# Substitutions in a minibinder against an Enterobacterales DUF2290 domain-containing protein

Target, the DUF2290 domain-containing protein: MLTLREIHAEILDVTEKVISVGLSNKENYPNIERFGGGISQIGISGVSDLAIALKKVPYKDLYAALEHAKFYNFILADGGIIQMIYIFKNDAILKHKLAYFPSPDFESFQSESELYMDDCVYVEILDKRVIPVAVRFDYDCTPGTFEDLVHPKSHLTLGQYENCRIPVCSPITPSLFIEFILRSFYNTALLNFSDKINLKFKRFQETATALEKDRIHIRVR

Starting binder: SEAEDAYTRLLFALLDAQDLLKLVKYKHDDKDDEDIQDMEQKVEDFAGKREELEEAIENGDDEDEVEEQLEDLTAQVKDLLDELKEFFKNN

Backbone model:
Amino acid sequence: MLTLREIHAEILDVTEKVISVGLSNKENYPNIERFGGGISQIGISGVSDLAIALKKVPYKDLYAALEHAKFYNFILADGGIIQMIYIFKNDAILKHKLAYFPSPDFESFQSESELYMDDCVYVEILDKRVIPVAVRFDYDCTPGTFEDLVHPKSHLTLGQYENCRIPVCSPITPSLFIEFILRSFYNTALLNFSDKINLKFKRFQETATALEKDRIHIRVR
Amino acid sequence: SEAEDAYTRLLFALLDAQDLLKLVKYKHDDKDDEDIQDMEQKVEDFAGKREELEEAIENGDDEDEVEEQLEDLTAQVKDLLDELKEFFKNN
Repeated sequence: MLTLREIHAEILDVTEKVISVGLSNKENYPNIERFGGGISQIGISGVSDLAIALKKVPYKDLYAALEHAKFYNFILADGGIIQMIYIFKNDAILKHKLAYFPSPDFESFQSESELYMDDCVYVEILDKRVIPVAVRFDYDCTPGTFEDLVHPKSHLTLGQYENCRIPVCSPITPSLFIEFILRSFYNTALLNFSDKINLKFKRFQETATALEKDRIHIRVR
Repeated sequence: SEAEDAYTRLLFALLDAQDLLKLVKYKHDDKDDEDIQDMEQKVEDFAGKREELEEAIENGDDEDEVEEQLEDLTAQVKDLLDELKEFFKNN
């Protein structure tokens, strides 16, 4: 079983790897906070449900507030924000919020970065044919928060739409989340730095129901 | 237990309110804004009530009464969340 300490260490490890290859230079390392009832959180400033609660807000306002408040584990070279928050109850995962928020000024990123068009790594990261979208992997097994087929315990949400919940077979580890984001929107960088990033994929136990697996879903293998 | 599950739901709602308050304060540059100060005081008051109810669970108080109080407090926190969302949207 993956523990609080293993997940915390994995977040630190993946963050350092991303920084070491130049994919990020703005980071905040998570702390561990303990609450009553045996609940512990690995996060920067609390539970990430906030992004869902603000779905009706203009995206630029949401992104600017997150960046200004430093609600991120790190920011990728093109301004993409990464959040990774995990909550455990007694040594078992209870909830996670894993989020990627692309910069709303993707084409105008130069004003927020020291990188220039002639930088080979920067050019490969800024492939203008790639249009990123906000991504969330949410997990919550708190009784009363999930319902078979309607609100899976583990699900993927794309963009800012409410009720977009694609079932995921299990909670997602930090390295699997980062690999997914890099493969989806930064694949050239992933391929170029794969030996140096060297992500190690640990997995949680499966939580999806048979009915959820009979639909389009994400298998974590 | 149902009281422990209700406590978890309250805790998550309160953490969301604390995070949203932080975002409101960073988006809205007037740190002396009276509406923000009022909402901040409500968050602090609800956090104190959360701690009292946590202690009630640990002391083995009446589970049905504690669960009802937790649900009532969660509803108040969600009303505050709505206030914070509207403030963030409009300011």

All structures and binding effects described here were computed, and none has been checked by experiment.

## E4->F, L11->S, D19->E, L23->V

These substitutions lay in binder helix 1. E4 had formed a salt bridge with target K89, L11 had rested on target F35 and I39, and L23 on target L50, A65, L66 and F71. D19 had contacted target G46, L50 and F71 and hydrogen-bonded to the V47 backbone.

The variant ranked far below the starting design and could not be docked reliably. Shrinking both leucines may have removed needed hydrophobic contact.

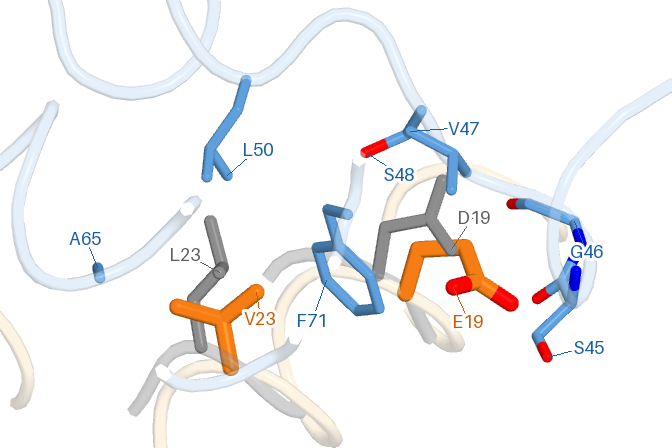
D19->E and L23->V near target V47, L50, A65 and F71, with old side chains gray, new ones orange and target residues blue. These views use one predicted model apiece and draw its polar contacts as dashes; a bond that most other predictions lack is treated as absent in the text.

## L11->W, L15->E, D16->P, D19->F

Besides replacing L11 and D19, this variant changed L15, which had touched target F35, and D16, which had lain against the like-charged target D49.

Binding was predicted to weaken greatly, and no dependable complex emerged. A helix-breaking proline and a charge beside an aromatic ring were both plausible causes.

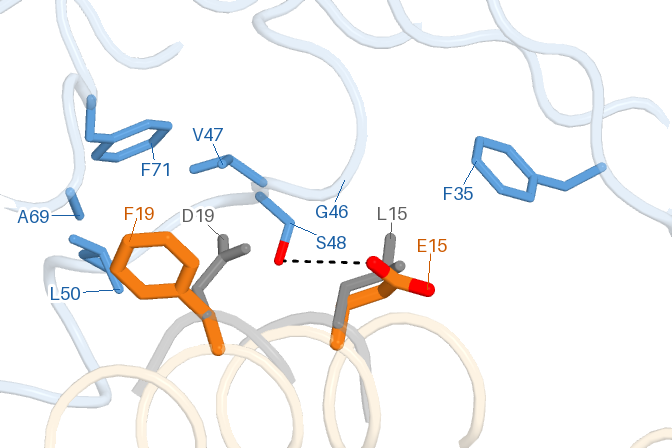
D19->F and L15->E near target F35, V47, L50 and F71.

## E4->A, L23->I, F88->R

E4->A removed the partner of target K89, and L23->I reshaped the side chain facing target L50, A65, L66 and F71. In helix 3, F88 had covered target L54, V57 and A65.

This variant ranked much lower, with its placement uncertain. Arginine probably suited that nonpolar patch poorly, although the other substitutions may have contributed.

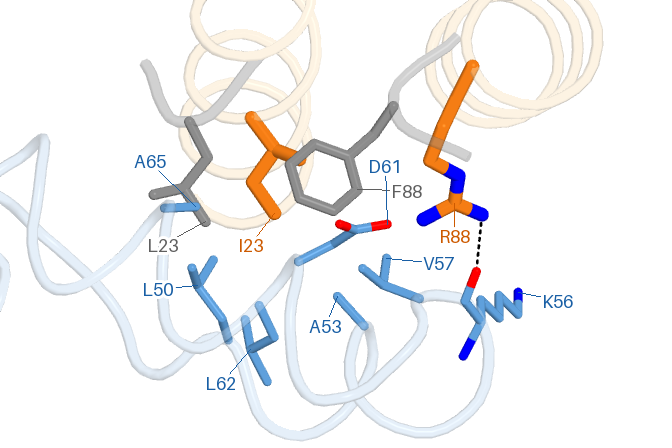
L23->I and F88->R near target L50, V57, L62 and A65.

## D19->A

D19->A alone removed the carboxylate lying beside target G46, V47, L50 and F71.

The ranking was essentially unchanged. Alanine kept contact with target L50 and F71 but lost the V47 hydrogen bond, suggesting that the bond had only offset the cost of shielding a charge from water.

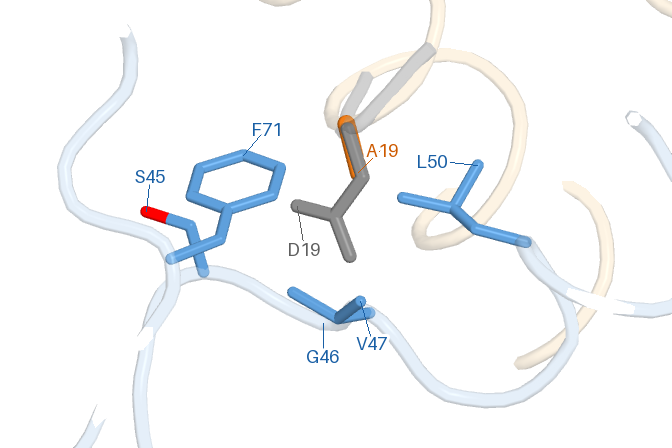
D19->A near target G46, V47, L50 and F71.

## D19->S, V24->I, Y26->F, K89->A

D19->S placed a small hydroxyl group by the same target loop. Y26 had leaned on helical target residues H68 and A69, whereas binder V24 and K89 had made no persistent contact.

The variant was predicted to strengthen binding and became the parent. S19 hydrogen-bonded to the backbone of target G46 and S48 and nestled against V47 and S48. F26 kept the tyrosine's contacts, A89 grazed target V57, and I24 stayed off the interface. The serine's fit offered a likely explanation, though it was never tested alone.

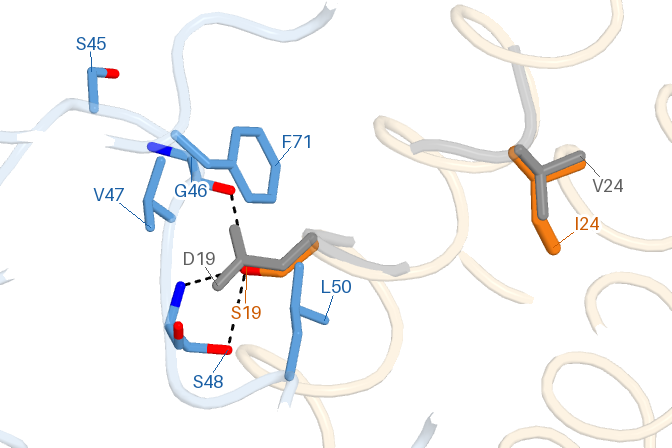
D19->S and V24->I, shown with target G46, V47, S48 and L50.

## E4->F, L20->W, E54->S, K85->L

In the new parent, E4 only brushed target K89, L20 touched target L50, and K85 touched target A53. E54, in helix 2, lay against target G36 and hydrogen-bonded to its backbone.

Predicted binding stayed about level, and the parent was kept. W20 reached target L50, A53, V57 and L62, L85 met target A53 and K56, and F4 met target G37. However, S54 left the interface and binder F88 slipped off target L54, so gains and losses may have cancelled.

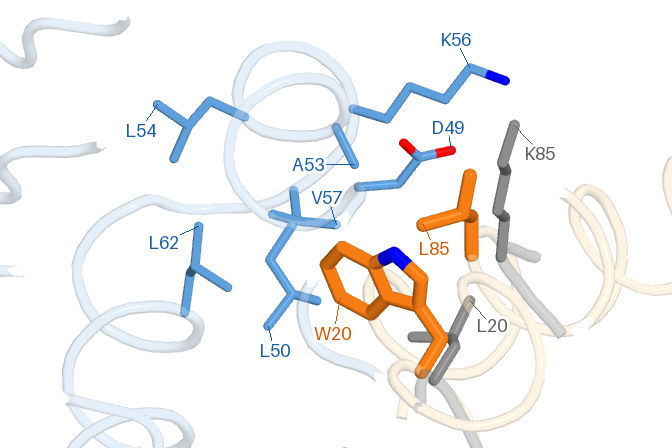
L20->W and K85->L near target L50, A53, K56, V57 and L62.

## T8->I

T8->I exchanged a hydroxyl for a hydrocarbon branch where the threonine had touched target I39 and T142.

The variant ranked alongside the parent and was not adopted. I8 contacted target I39, K89 and L94, and binder L20 reached target L54, but the added nonpolar contact brought no clear advantage.

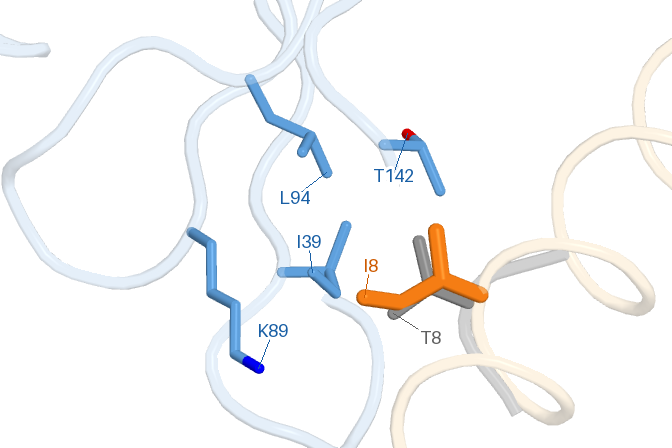
T8->I near target I39, K89, L94 and T142.

## E4->A, Y7->S, L11->Y, F88->K

E4 had skimmed target K89, and Y7 had lain over target G36. L11 had rested on target F35 and I39, and F88 on target L54, V57 and A65.

A large loss of binding was predicted, without a trustworthy pose. Both hydrophobic patches had been disturbed at once, and F88->K again introduced a charge against nonpolar side chains, so either site could have been responsible.

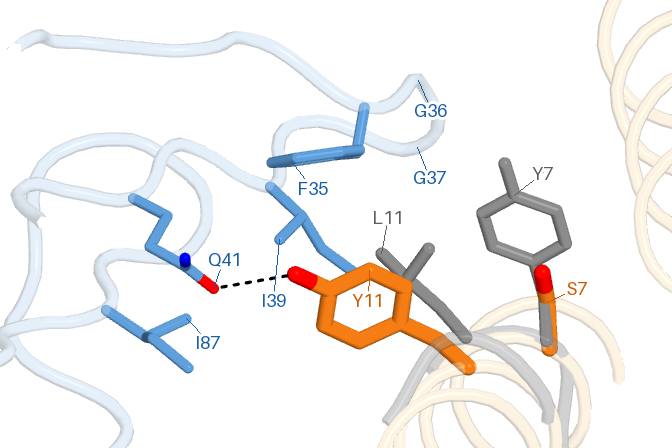
L11->Y and Y7->S near target F35, G36, I39 and Q41.

## D5->V, R9->K, I57->L

D5 had sat against target P143, and R9 had hydrogen-bonded to the backbone of that loop residue. I57, in helix 2, had no regular target partner.

This variant ranked higher and replaced the parent. V5 kept the P143 contact, while K9 preserved the hydrogen bond and also lay along target T142. L57 remained off the interface, and binder L20 gained target L54. Valine plausibly matched the nonpolar proline ring better than aspartate, but its contribution was not isolated.

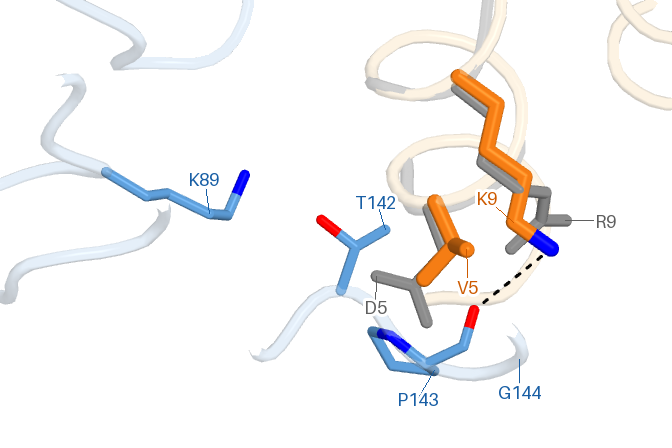
R9->K and D5->V near target T142, P143 and G144.

## L15->P

L15->P replaced a leucine within helix 1 that had contacted the strand residue F35 of the target.

The substitution was predicted to weaken binding sharply, leaving no reliable model of the complex. Proline lacks the amide hydrogen needed for helical hydrogen bonding, so it probably distorted the main binding helix as well as removing the leucine's contact.

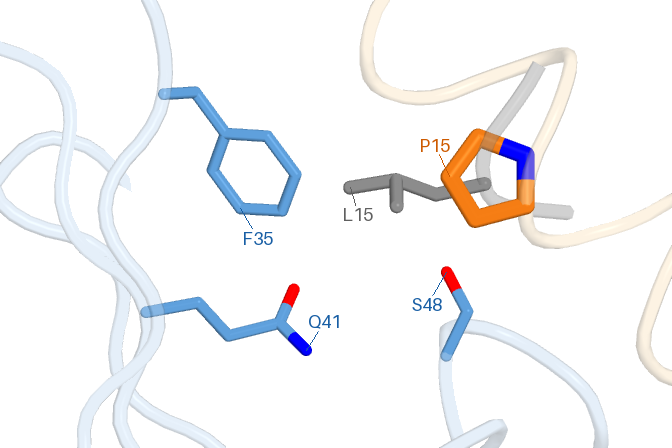
L15->P near target F35, Q41 and S48.

## Y7->N, F12->L, L20->F, K22->L

Y7 had touched target G36 and I39, F12 target I87, L94 and K95, and L20 target L50 and L54. K22 had lain along target G46 and F71 and hydrogen-bonded to the S45 backbone.

The ranking fell steeply. N7 disengaged, L12 retained only target I87, F20 shifted to target A53, and L22 lost the hydrogen bond. Binder D16 also lost the salt bridge to target K97 that it had in the parent and approached the acidic target D49. These scattered losses apparently outweighed new hydrogen bonds from binder T8 and E54.

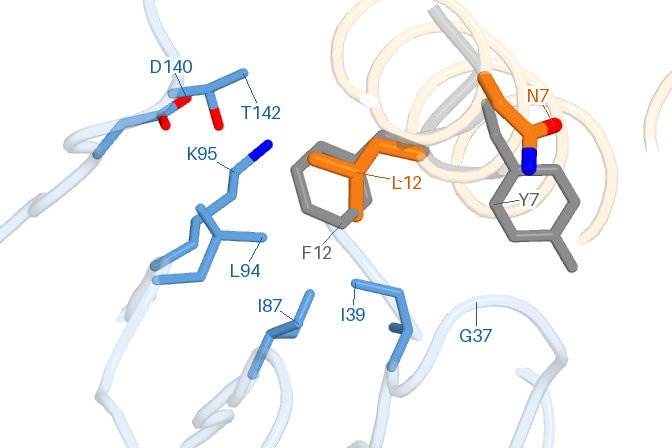
F12->L and Y7->N near target I39, I87, L94 and K95.

## V5->I, F12->E, K22->H, E54->H

V5 had touched target P143, and F12 target I87, L94 and K95. K22 and E54 had hydrogen-bonded to the target backbone at S45 and G36, respectively.

Much weaker binding was predicted, and the binder found no convincing position. The loss of the aromatic ring, of either hydrogen bond, or of several features together could have been the cause.

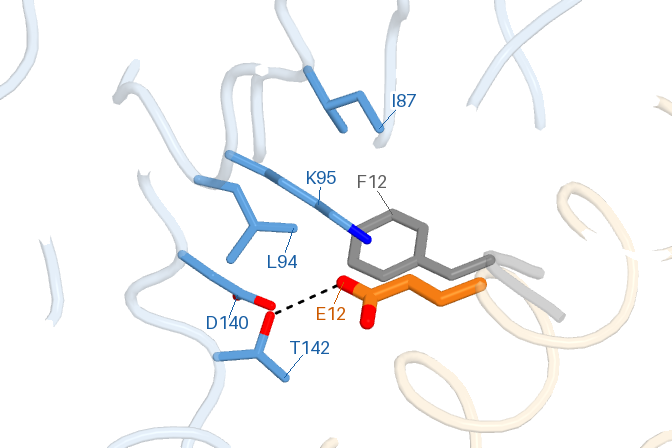
F12->E near target I87, L94 and K95.

## E4->Y, S19->G, F26->R, K85->Q

S19->G removed the hydroxyl at the site bonded to the target G46 and S48 backbone. E4 had been at the fringe of target K89, F26 against target H68 and A69, and K85 against target A53.

The variant ranked lower. G19 and Y4 made only glancing contacts, and binder D16 lost its bridge to target K97. R26 formed hydrogen bonds with target H68 and A69, and Q85 with target A53, evidently without compensating. Glycine may have cost both the loop hydrogen bonds and some helix stability.

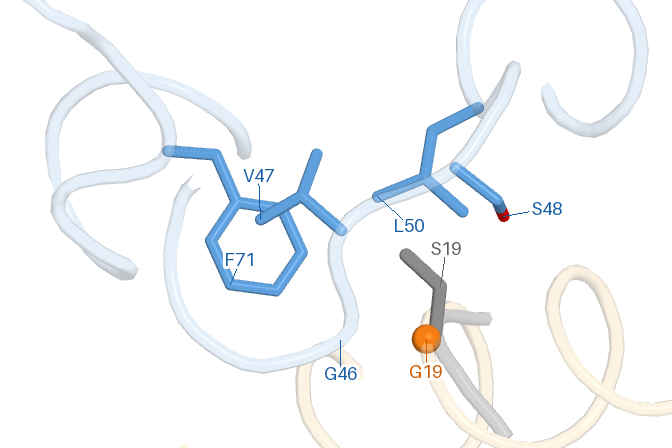
S19->G near target G46, V47, S48, L50 and F71.

## K9->F, F12->D, M39->F, E54->A

K9 had engaged target T142 and P143, F12 target I87, L94 and K95, and E54 target G36. Binder M39 had lain outside the interface.

Little change in binding was predicted, and the parent stood. D12 formed a salt bridge with target K95, F9 touched target T145, A54 made only light contacts, and F39 made no lasting ones. Binder E58 gained a hydrogen bond to the target G37 backbone, while T8 lost target I39 and D16 lost target K97. The new polar contacts may have balanced the losses, and the ring at position 12 was dispensable in this combination.

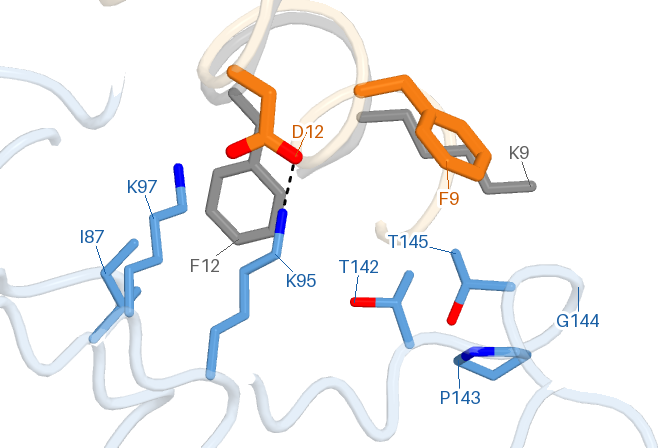
F12->D and K9->F near target I87, K95, P143 and T145.

## T8->L, L15->Q, K22->Q

T8 had contacted target I39, and L15 target F35. K22 had engaged target S45, G46 and F71.

This variant ranked far lower. L8 reached target I39, L94 and T142, but Q15 traded F35 for a hydrogen bond to target Q41, and Q22 scarcely reached F71. Binder Y7 lost target I39, and K9 lost target T142 and P143. The glutamines were plausible causes, although leucine could also have displaced its neighbors.

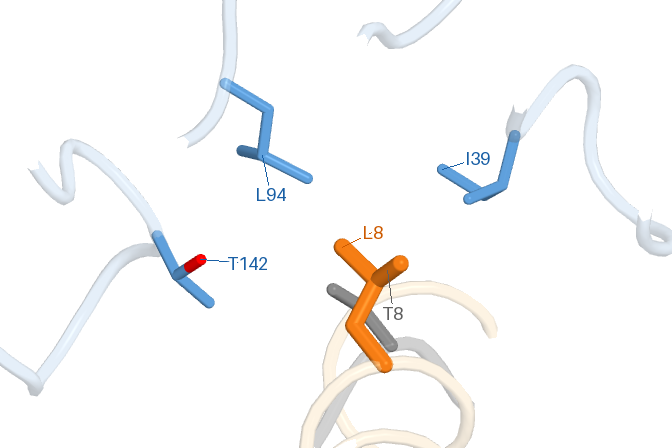
T8->L near target I39, L94 and T142.

## E4->Q, D16->Y, K22->V, F88->K

D16 had hydrogen-bonded to target S48 and paired with target K97. E4 had brushed target K89, K22 had engaged target S45, G46 and F71, and F88 had covered target L54, V57 and A65.

Predicted binding dropped markedly, and the pose was unresolved. Removing polar anchors while placing a charge on the hydrophobic patch probably left too little of the interface intact.

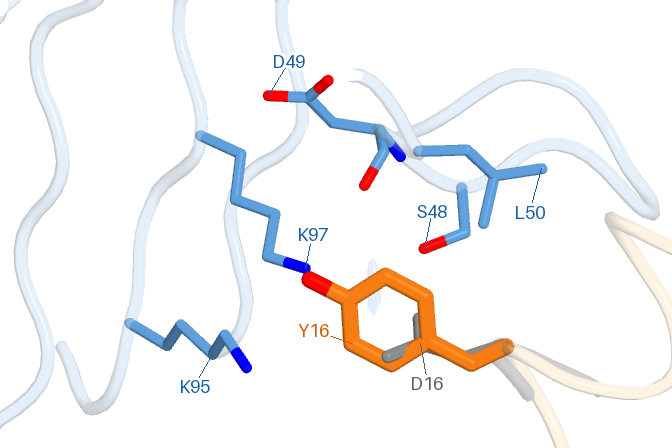
D16->Y near target S48, D49, K95 and K97, with the variant laid onto the parent's pose.

## T8->I

T8->I was now made in the parent carrying V5, K9 and L57, where the threonine touched only target I39.

The substitution was predicted to strengthen binding and was retained. I8 spanned target I39, L94 and T142, and binder E54 gained a hydrogen bond to the target G37 backbone, although Y7 moved off target G36 and I39. Isoleucine presumably filled the space between strands and loop better here. Its earlier neutral result suggested a dependence on neighboring residues, but similar contacts with L8 showed that filling this space did not guarantee a gain.

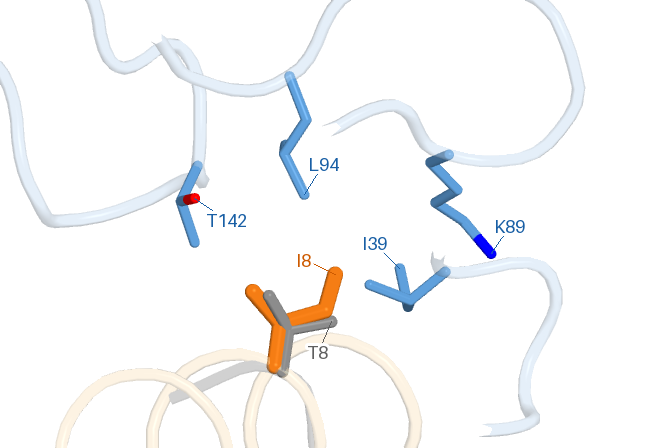
T8->I near target I39, K89, L94 and T142.

## Final design and target preferences

The best design ranked far above the start and had a confidently modeled interface. It carried D5->V, T8->I, R9->K, D19->S, V24->I, Y26->F, I57->L and K89->A.

Final binder: SEAEVAYIKLLFALLDAQSLLKLIKFKHDDKDDEDIQDMEQKVEDFAGKREELEEALENGDDEDEVEEQLEDLTAQVKDLLDELKEFFANN

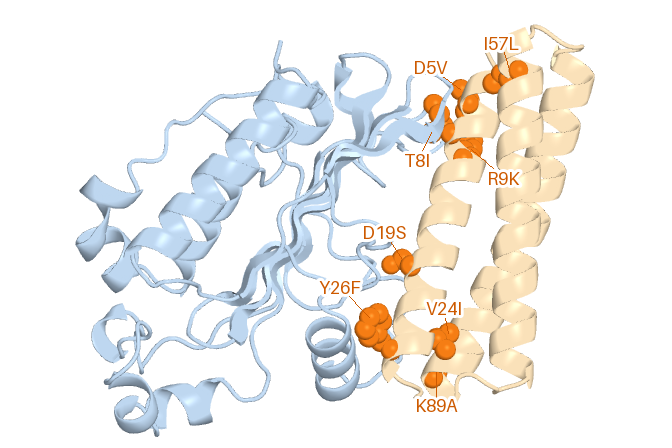
The whole final complex, with the target pale blue, the binder pale orange and side chains differing from the start as orange spheres.

The predictions favored an unbroken helix 1 presenting nonpolar side chains to two target regions. Binder I8, L11, F12 and L15 covered the strand residues F35, I39, I87 and L94, with V5 on the nearby target P143. Binder L20, L23 and F26, joined by F88 from helix 3, covered the surface formed by target L50, L54, V57, A65, L66, A69 and F71.

Between these regions, the models favored specific polar partners: a small hydroxyl at binder position 19 for the target G46 and S48 backbone, aspartate at 16 for target S48 and K97, and lysine at 22 for target S45 and F71. Binder positions 4, 12, 20, 54 and 85 tolerated change in some combinations.

The predictions argued against proline within helix 1, positive charge at position 88, and replacement of binder L11, L15, K22 or L23. Among these, only L15->P was tested alone, so the others remained inferences from combined substitutions.